Fitting a helical minibinder to a RelE/ParE family toxin

The site on this target, a type II toxin-antitoxin system RelE/ParE family toxin from Ottowia, posed a mixed chemical problem. A tryptophan and a leucine offered greasy surface to cover, but they lay among charged side chains, glutamines and exposed backbone. A binder had to bury the nonpolar parts without stranding polar groups that would otherwise hydrogen-bond to water.

Target sequence: MEASLLMRTSTDTVKPKKELKFCCDAARDELMSLPVDIRKAFGEQFRRVQWGQLPDRVEWFETVGPKVLQMGVRDAHSWYRAMYIQSYPEAIYALHFFQKKTNQTPQRNIDIARKRLSDLNAERTKGRK

Starting binder, 63 residues: QKKMSLKDLIIAKKEVYRILNYVYLKYVRTPNGSEESERLYRELMRYWRIYKRLRRRIERRLQ

Co-folded model of the target and the binder:
Amino acid sequence: MEASLLMRTSTDTVKPKKELKFCCDAARDELMSLPVDIRKAFGEQFRRVQWGQLPDRVEWFETVGPKVLQMGVRDAHSWYRAMYIQSYPEAIYALHFFQKKTNQTPQRNIDIARKRLSDLNAERTKGRK
Amino acid sequence: QKKMSLKDLIIAKKEVYRILNYVYLKYVRTPNGSEESERLYRELMRYWRIYKRLRRRIERRLQ
Repeated sequence: MEASLLMRTSTDTVKPKKELKFCCDAARDELMSLPVDIRKAFGEQFRRVQWGQLPDRVEWFETVGPKVLQMGVRDAHSWYRAMYIQSYPEAIYALHFFQKKTNQTPQRNIDIARKRLSDLNAERTKGRK
Repeated sequence: QKKMSLKDLIIAKKEVYRILNYVYLKYVRTPNGSEESERLYRELMRYWRIYKRLRRRIERRLQ
């Protein structure tokens, strides 16, 4: 019982929030171009992801890369999407934000996210040596 | 065939979400391409399909 209590007070009660980064300036610019209510909604969903939970609306986009996910938020008129990867130890990386006009994710968005993930991985490898 | 109640669907969806999130956290820790990663991904997709089905059933009831 005492060991269990010590573990709760030292490890379980202080859970590090994982950092959120943009893979590139273009991804940040995409988010900043969205309506303010949509930016707030993405912030709420990324907070969940930063604490180790799945977003409310998720899709698996392994075609972009292993462990790539997409989250969705909406207003009264439109759905918006964010592709991201959480599996890296240092941070969650937001890859691409876009407005979705149809039920399907257009191939252009998959290609953008794939390119950015490739560039991110190249930059991560340089930093590691 | 007998349908689950709306209340039962909501409870089931919450339970599947907890399992889905637990499997997801294990999956993201595995090395890409490993047998464990592939096994967990298949398990993840199984629960994900169940979750989507429950969500659709709930949405239909609320129309």

All structures here were computer models, and the effects on binding were predicted from them rather than measured.

In the starting model, the binder's first helix ran past target Leu54, while its second covered target Trp60 and reached target Arg57. The connecting loop met target Pro66 and Lys67. Each variant was made from, and compared with, the best design so far, called the incumbent.

Changing binder Arg57 to Gln left predicted binding essentially unchanged. Neither side chain at this second-helix position made a lasting contact with the target, so there was probably little to gain or lose. The starting design remained the incumbent.

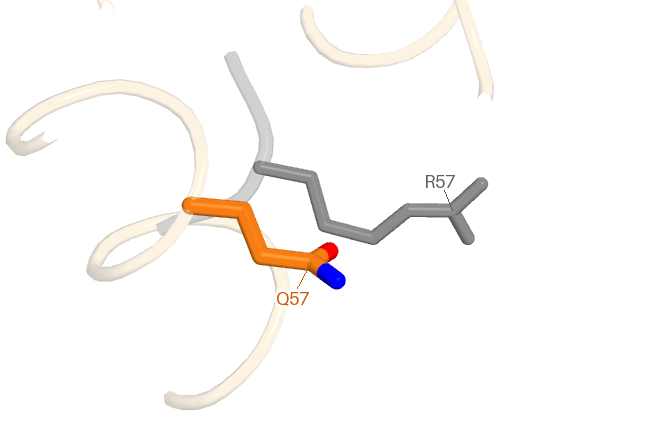
Binder Arg57 to Gln, with the old side chain gray and the new one orange; target residues, blue in the close-ups, are too distant to appear here. Only one of the repeated predictions is pictured each time, with dashes for its possible hydrogen bonds; some don't hold up in repeat predictions, and the text doesn't count them.

Binder Trp48 to Val, also on the second helix, came out about level in the prediction and was not kept. The tryptophan had rested against target Glu59 and Trp60, whereas valine touched Phe61. Binder Leu44 and Met45 lost target Trp60, but Met45 picked up Phe61, and binder Tyr51 and Lys52 formed hydrogen bonds to the target backbone. The gains apparently offset the losses.

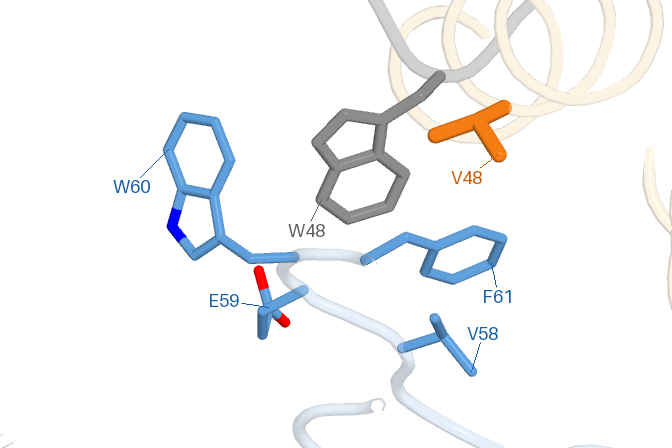
Binder Trp48 to Val, beside target Val58, Glu59, Trp60 and Phe61.

With binder Leu25 to Asn, computed binding went up. This first-helix leucine had simply leaned on target Gly52, and the asparagine hydrogen-bonded to that residue's backbone. Glycine offers little greasy surface but an accessible peptide group, which plausibly suited an amide better. This variant became the incumbent.

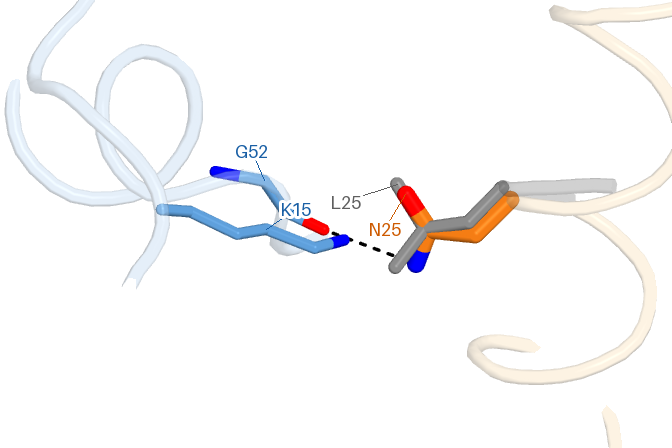
Binder Leu25 to Asn, near target Lys15 and Gly52.

Binder Leu44 to Phe was computed to be strongly unfavorable and was dropped. The leucine had sat against target Trp60 from the second helix, and with phenylalanine the binder could no longer be placed reliably. The rigid ring may have been too large for the space.

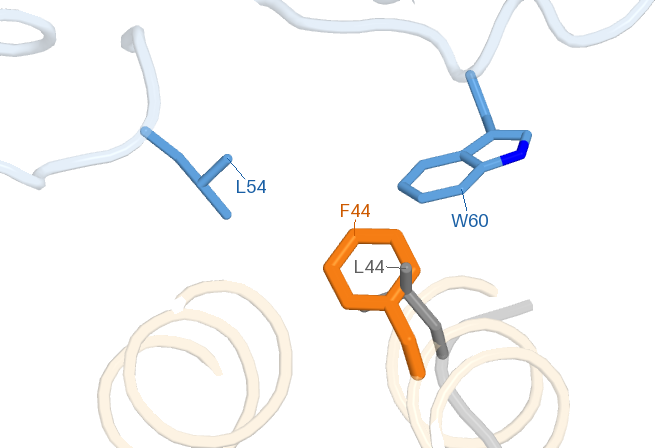
Binder Leu44 to Phe, with target Leu54 and Trp60.

Binder Leu20 to Arg came out far behind in the prediction. The first-helix leucine had touched target Leu54, while the arginine variant had no dependable bound arrangement. A likely cause was the cost of pushing a long, charged side chain into a nonpolar patch. Leucine stayed.

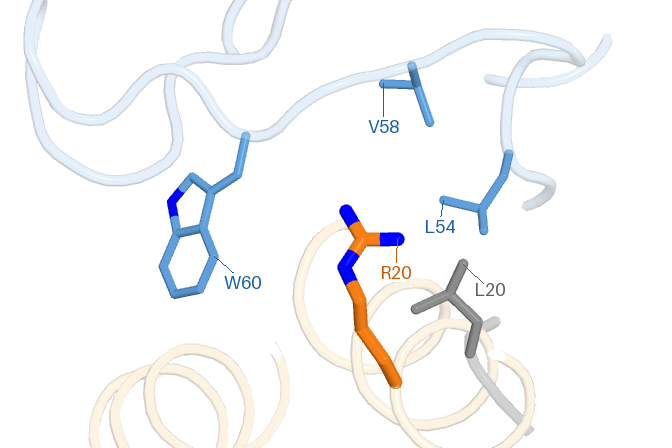
Binder Leu20 to Arg, with target Leu54, Val58 and Trp60.

Predicted binding hardly moved with binder Tyr24 to Leu, and the incumbent stood. From the first helix, tyrosine had contacted target Leu54, Leu69 and Gln86 and hydrogen-bonded to Gln86. Leucine kept only Leu54. Binder Tyr17 also lost its hydrogen bond to target Arg48, and binder Trp48 its contact with target Glu59. The contacts did not explain why these losses cost so little.

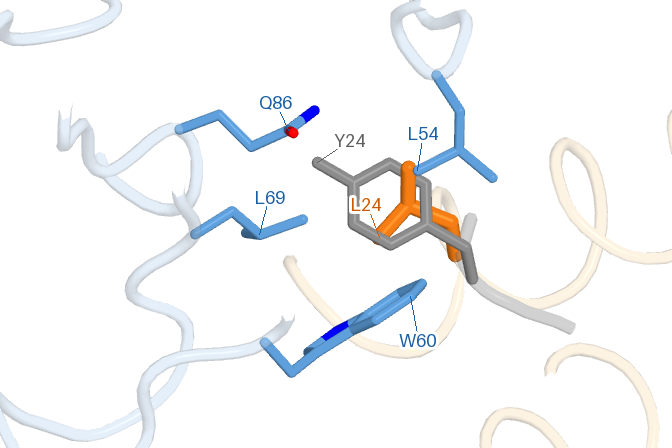
Binder Tyr24 to Leu, among target Leu54, Trp60, Leu69 and Gln86.

A variant combining binder Tyr24 to Phe, Asn25 to Ser and Val28 to Gln, all on the first helix, was computed to be roughly neutral. Phenylalanine kept the ring's contacts and added target Trp60, but could not hydrogen-bond to Gln86. Serine lost the bond to target Gly52, glutamine settled against target Lys67, and binder Tyr17 stopped packing against target Leu54. Opposing effects may have cancelled, and none of the replacements was carried forward.

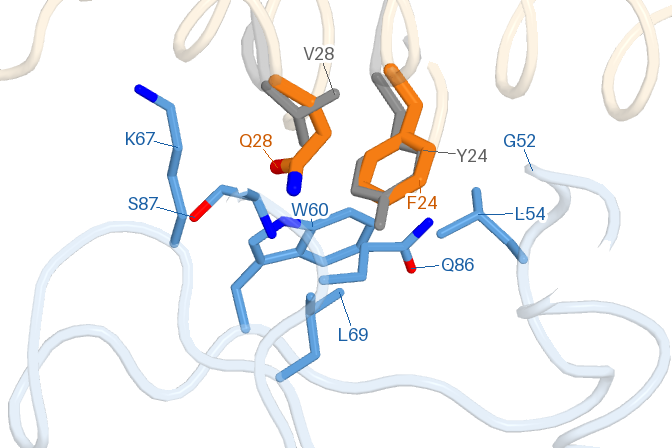
Binder Tyr24 to Phe and Val28 to Gln, with target residues including Leu54, Trp60, Lys67 and Gln86.

Binder Trp48 to Tyr made no real difference to computed binding. Tyrosine reproduced the tryptophan's hydrogen bond to the backbone of target Val58 and its packing along Val58, Glu59 and Trp60. One polar aromatic seemed able to stand in for the other, and tryptophan was retained.

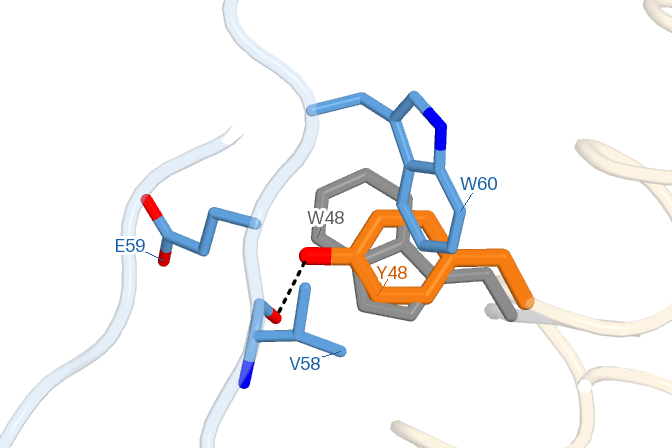
Binder Trp48 to Tyr, alongside target Val58, Glu59 and Trp60.

Binder Leu20 to Glu sharply reduced predicted binding and was discarded. Leucine had nestled against target Leu54, but no trustworthy complex emerged with glutamate. Since both charges had now fared badly here, the position probably needed nonpolar character.

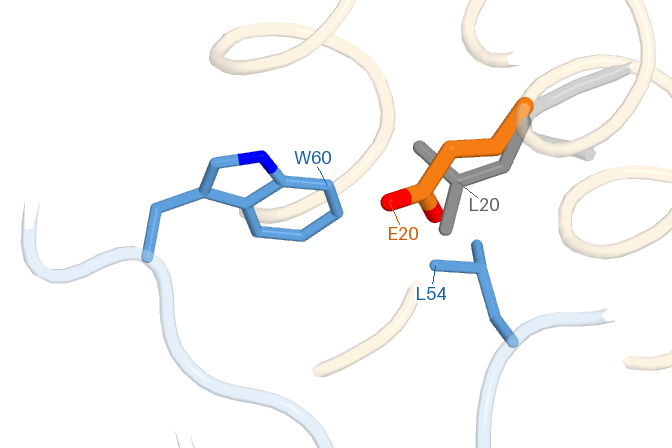
Binder Leu20 to Glu, laid onto the earlier design's pose, with target Leu54 and Trp60.

Binder Asn21 to Val came out ahead in the prediction and joined Asn25 in the incumbent. This first-helix replacement traded a hydrogen bond to the backbone of target Leu54 for packing against Gln53 and Leu54. Next to that leucine, a compact hydrophobic group may have been worth more than an amide that had to shed water to make its bond.

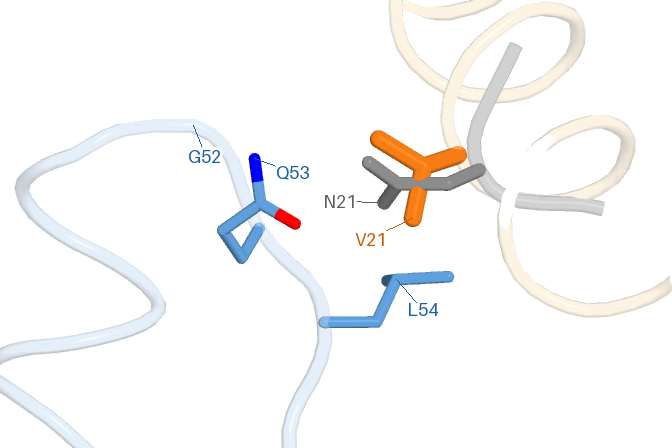
Binder Asn21 to Val, facing target Gly52, Gln53 and Leu54.

Computed binding went down steeply with binder Leu44 to Tyr. As with phenylalanine, replacing the leucine that lay on target Trp60 left the binder's placement uncertain. Rings with and without a hydroxyl had fared alike, which suggested a problem of size or shape. Leucine was kept.

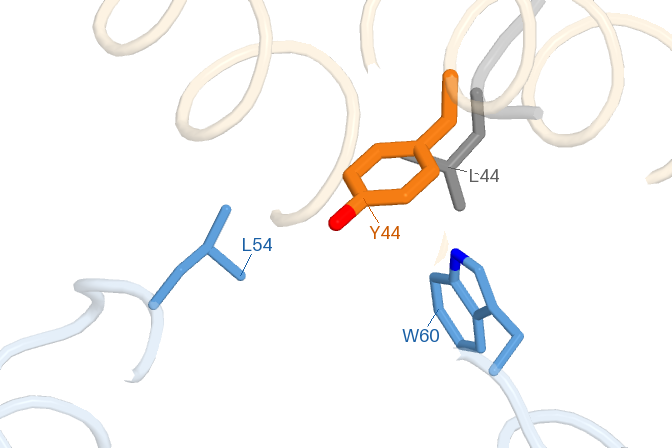
Binder Leu44 to Tyr, near target Leu54 and Trp60.

Binder Tyr41 to Asn, on the second helix, was expected to hurt and was not adopted. The ring had covered target Trp60 and Glu62. Asparagine offered only a hydrogen bond to Glu62, and binder Leu20 lost touch with target Leu54. The new bond apparently could not repay the lost packing.

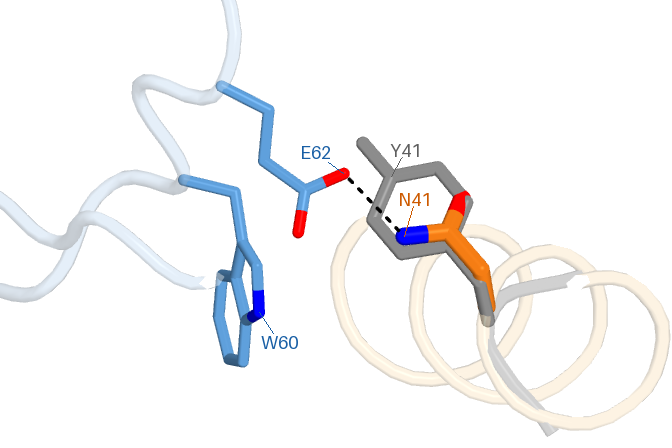
Binder Tyr41 to Asn, with target Trp60 and Glu62.

Binder Val28 to Gln, this time alone, greatly improved predicted binding and gave a new incumbent. Valine had touched target Ser87, whereas the longer glutamine lay along Lys67 and hydrogen-bonded to Gln86. Binder Tyr17 gained a hydrogen bond to target Gln53, although binder Val21 lost its packing on that residue and binder Tyr24 its packing on target Leu69 and Gln86. Reach and polarity plausibly suited this polar edge. In the earlier triple replacement, the same glutamine had made no bond to Gln86 and the variant gained nothing, so its value may have depended on its neighbours.

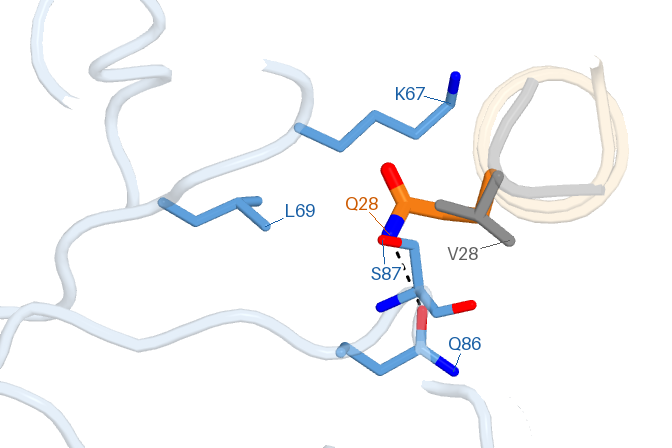
Binder Val28 to Gln, among target Lys67, Leu69, Gln86 and Ser87.

Together, binder Tyr24 to Asn, Thr30 to Val and Tyr51 to Gln were computed to be favorable, and all were carried forward. Asn24 kept the contact with target Leu54 and the hydrogen bond to Gln86, adding both packing and a hydrogen bond to Trp60. In the binder's loop, Val30 preserved a backbone bond to target Lys67, while position 51 on the second helix had no lasting contact before or after. Binder Leu20 shifted from target Leu54 to Trp60, and binder Val21 and Tyr27 gained packing on target Gln53 and Glu62, respectively. The recently acquired hydrogen bonds of binder Tyr17 and Gln28 disappeared. Of the replaced residues, Asn24 changed its contacts most, but no variant isolated its contribution.

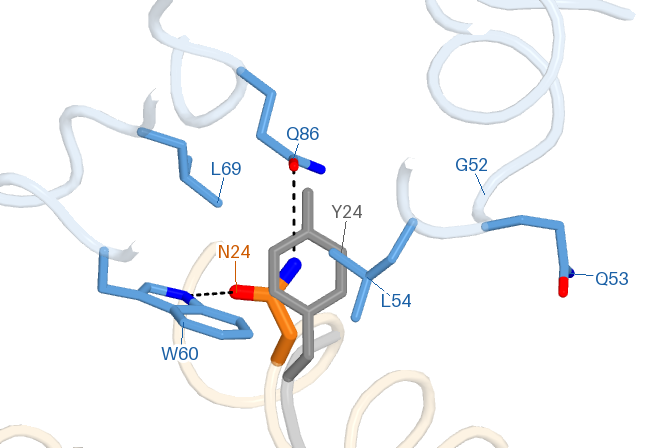
Binder Tyr24 to Asn, with target residues including Leu54, Trp60 and Gln86.

Shortening binder Glu59 to Asp left predicted binding about where it was. The glutamate, near the end of the second helix, had formed a salt bridge with target Arg57, which aspartate scarcely reached. Ion pairs at the rim of an interface often add little, and that may have applied here. Glutamate remained.

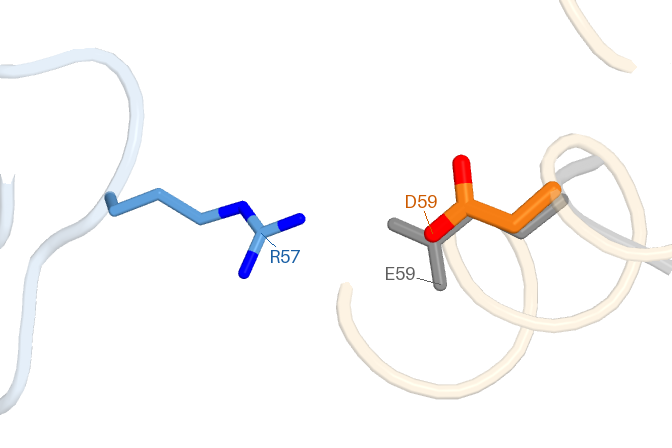
Binder Glu59 to Asp, opposite target Arg57.

Binder Tyr41 to Phe roughly tied with the incumbent in the prediction and did not displace it. Phenylalanine held the contact with target Glu62 and also touched Trp60. Taken with the asparagine result, this suggested that the ring mattered more than its hydroxyl.

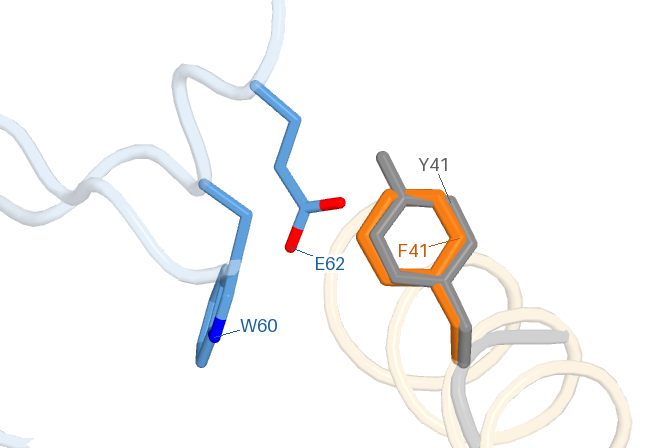
Binder Tyr41 to Phe, beside target Trp60 and Glu62.

Binder Ser37 to Trp was expected neither to help nor to hurt, so serine stayed. From the second helix it had only grazed target Lys67, and even tryptophan merely brushed Glu62 and Lys67. The extra bulk seemed to find no surface to settle on.

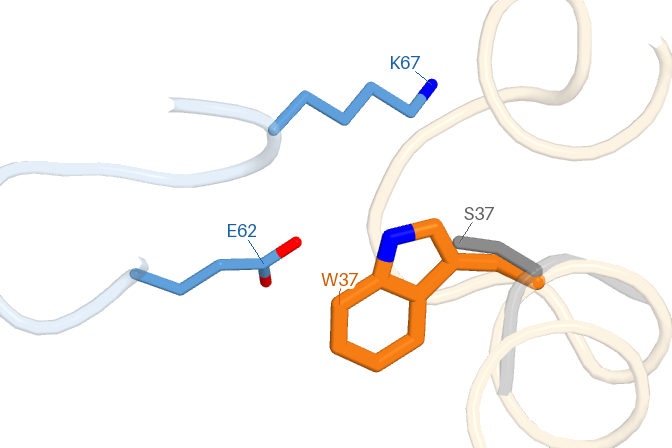
Binder Ser37 to Trp, near target Glu62 and Lys67.

Binder Trp48 to Tyr, repeated on the newer incumbent, again left computed binding about the same and was not kept. Tyrosine still lay against target Glu59 and Trp60 but this time lacked the hydrogen bond to the Val58 backbone, implying that the bond was dispensable.

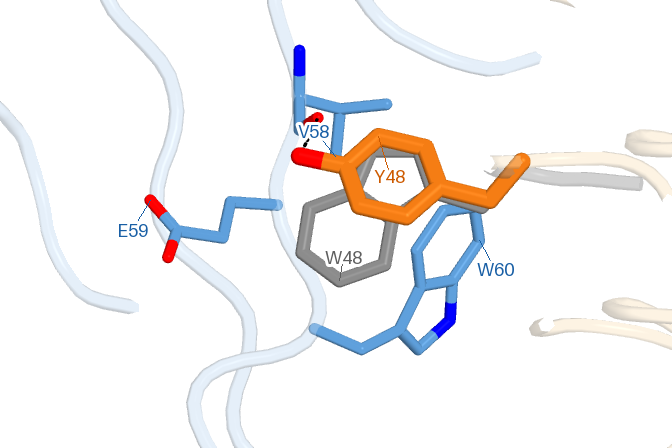
Binder Trp48 to Tyr, with target Val58, Glu59 and Trp60.

The best design overall carried Asn21 to Val, Tyr24 to Asn, Leu25 to Asn, Val28 to Gln, Thr30 to Val and Tyr51 to Gln. It came out far ahead of the start in the prediction, with a confidently modelled interface.

Final sequence: QKKMSLKDLIIAKKEVYRILVYVNNKYQRVPNGSEESERLYRELMRYWRIQKRLRRRIERRLQ

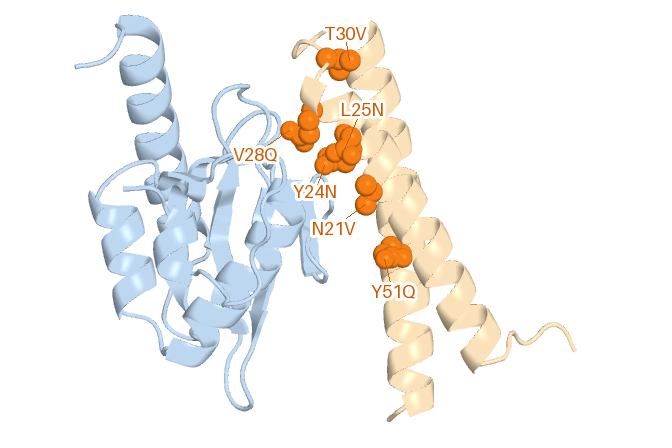
The whole final complex, with the target pale blue, the binder pale orange and the side chains that differ from the start as orange spheres.

Against this target, the predictions favored a closely fitted nonpolar core over target Leu54 and Trp60: leucines at binder positions 20 and 44, valine at 21, and an aromatic ring nearby at 41. Around it they favored neutral amides, with binder Asn25 at the backbone of target Gly52 and binder Gln28 at target Lys67 and Gln86. Binder Asn24 linked target Trp60 and Gln86, though it was supported only as part of a combination. Binder Tyr17, Tyr27, Asn32, Met45 and Arg55 also lined the interface but were never varied, while positions 37, 48, 57 and 59 tolerated the replacements tried without benefit. The changes to avoid in the binder, by these predictions, were a charge at 20, an aromatic ring at 44, and a small polar side chain in place of the ring at 41.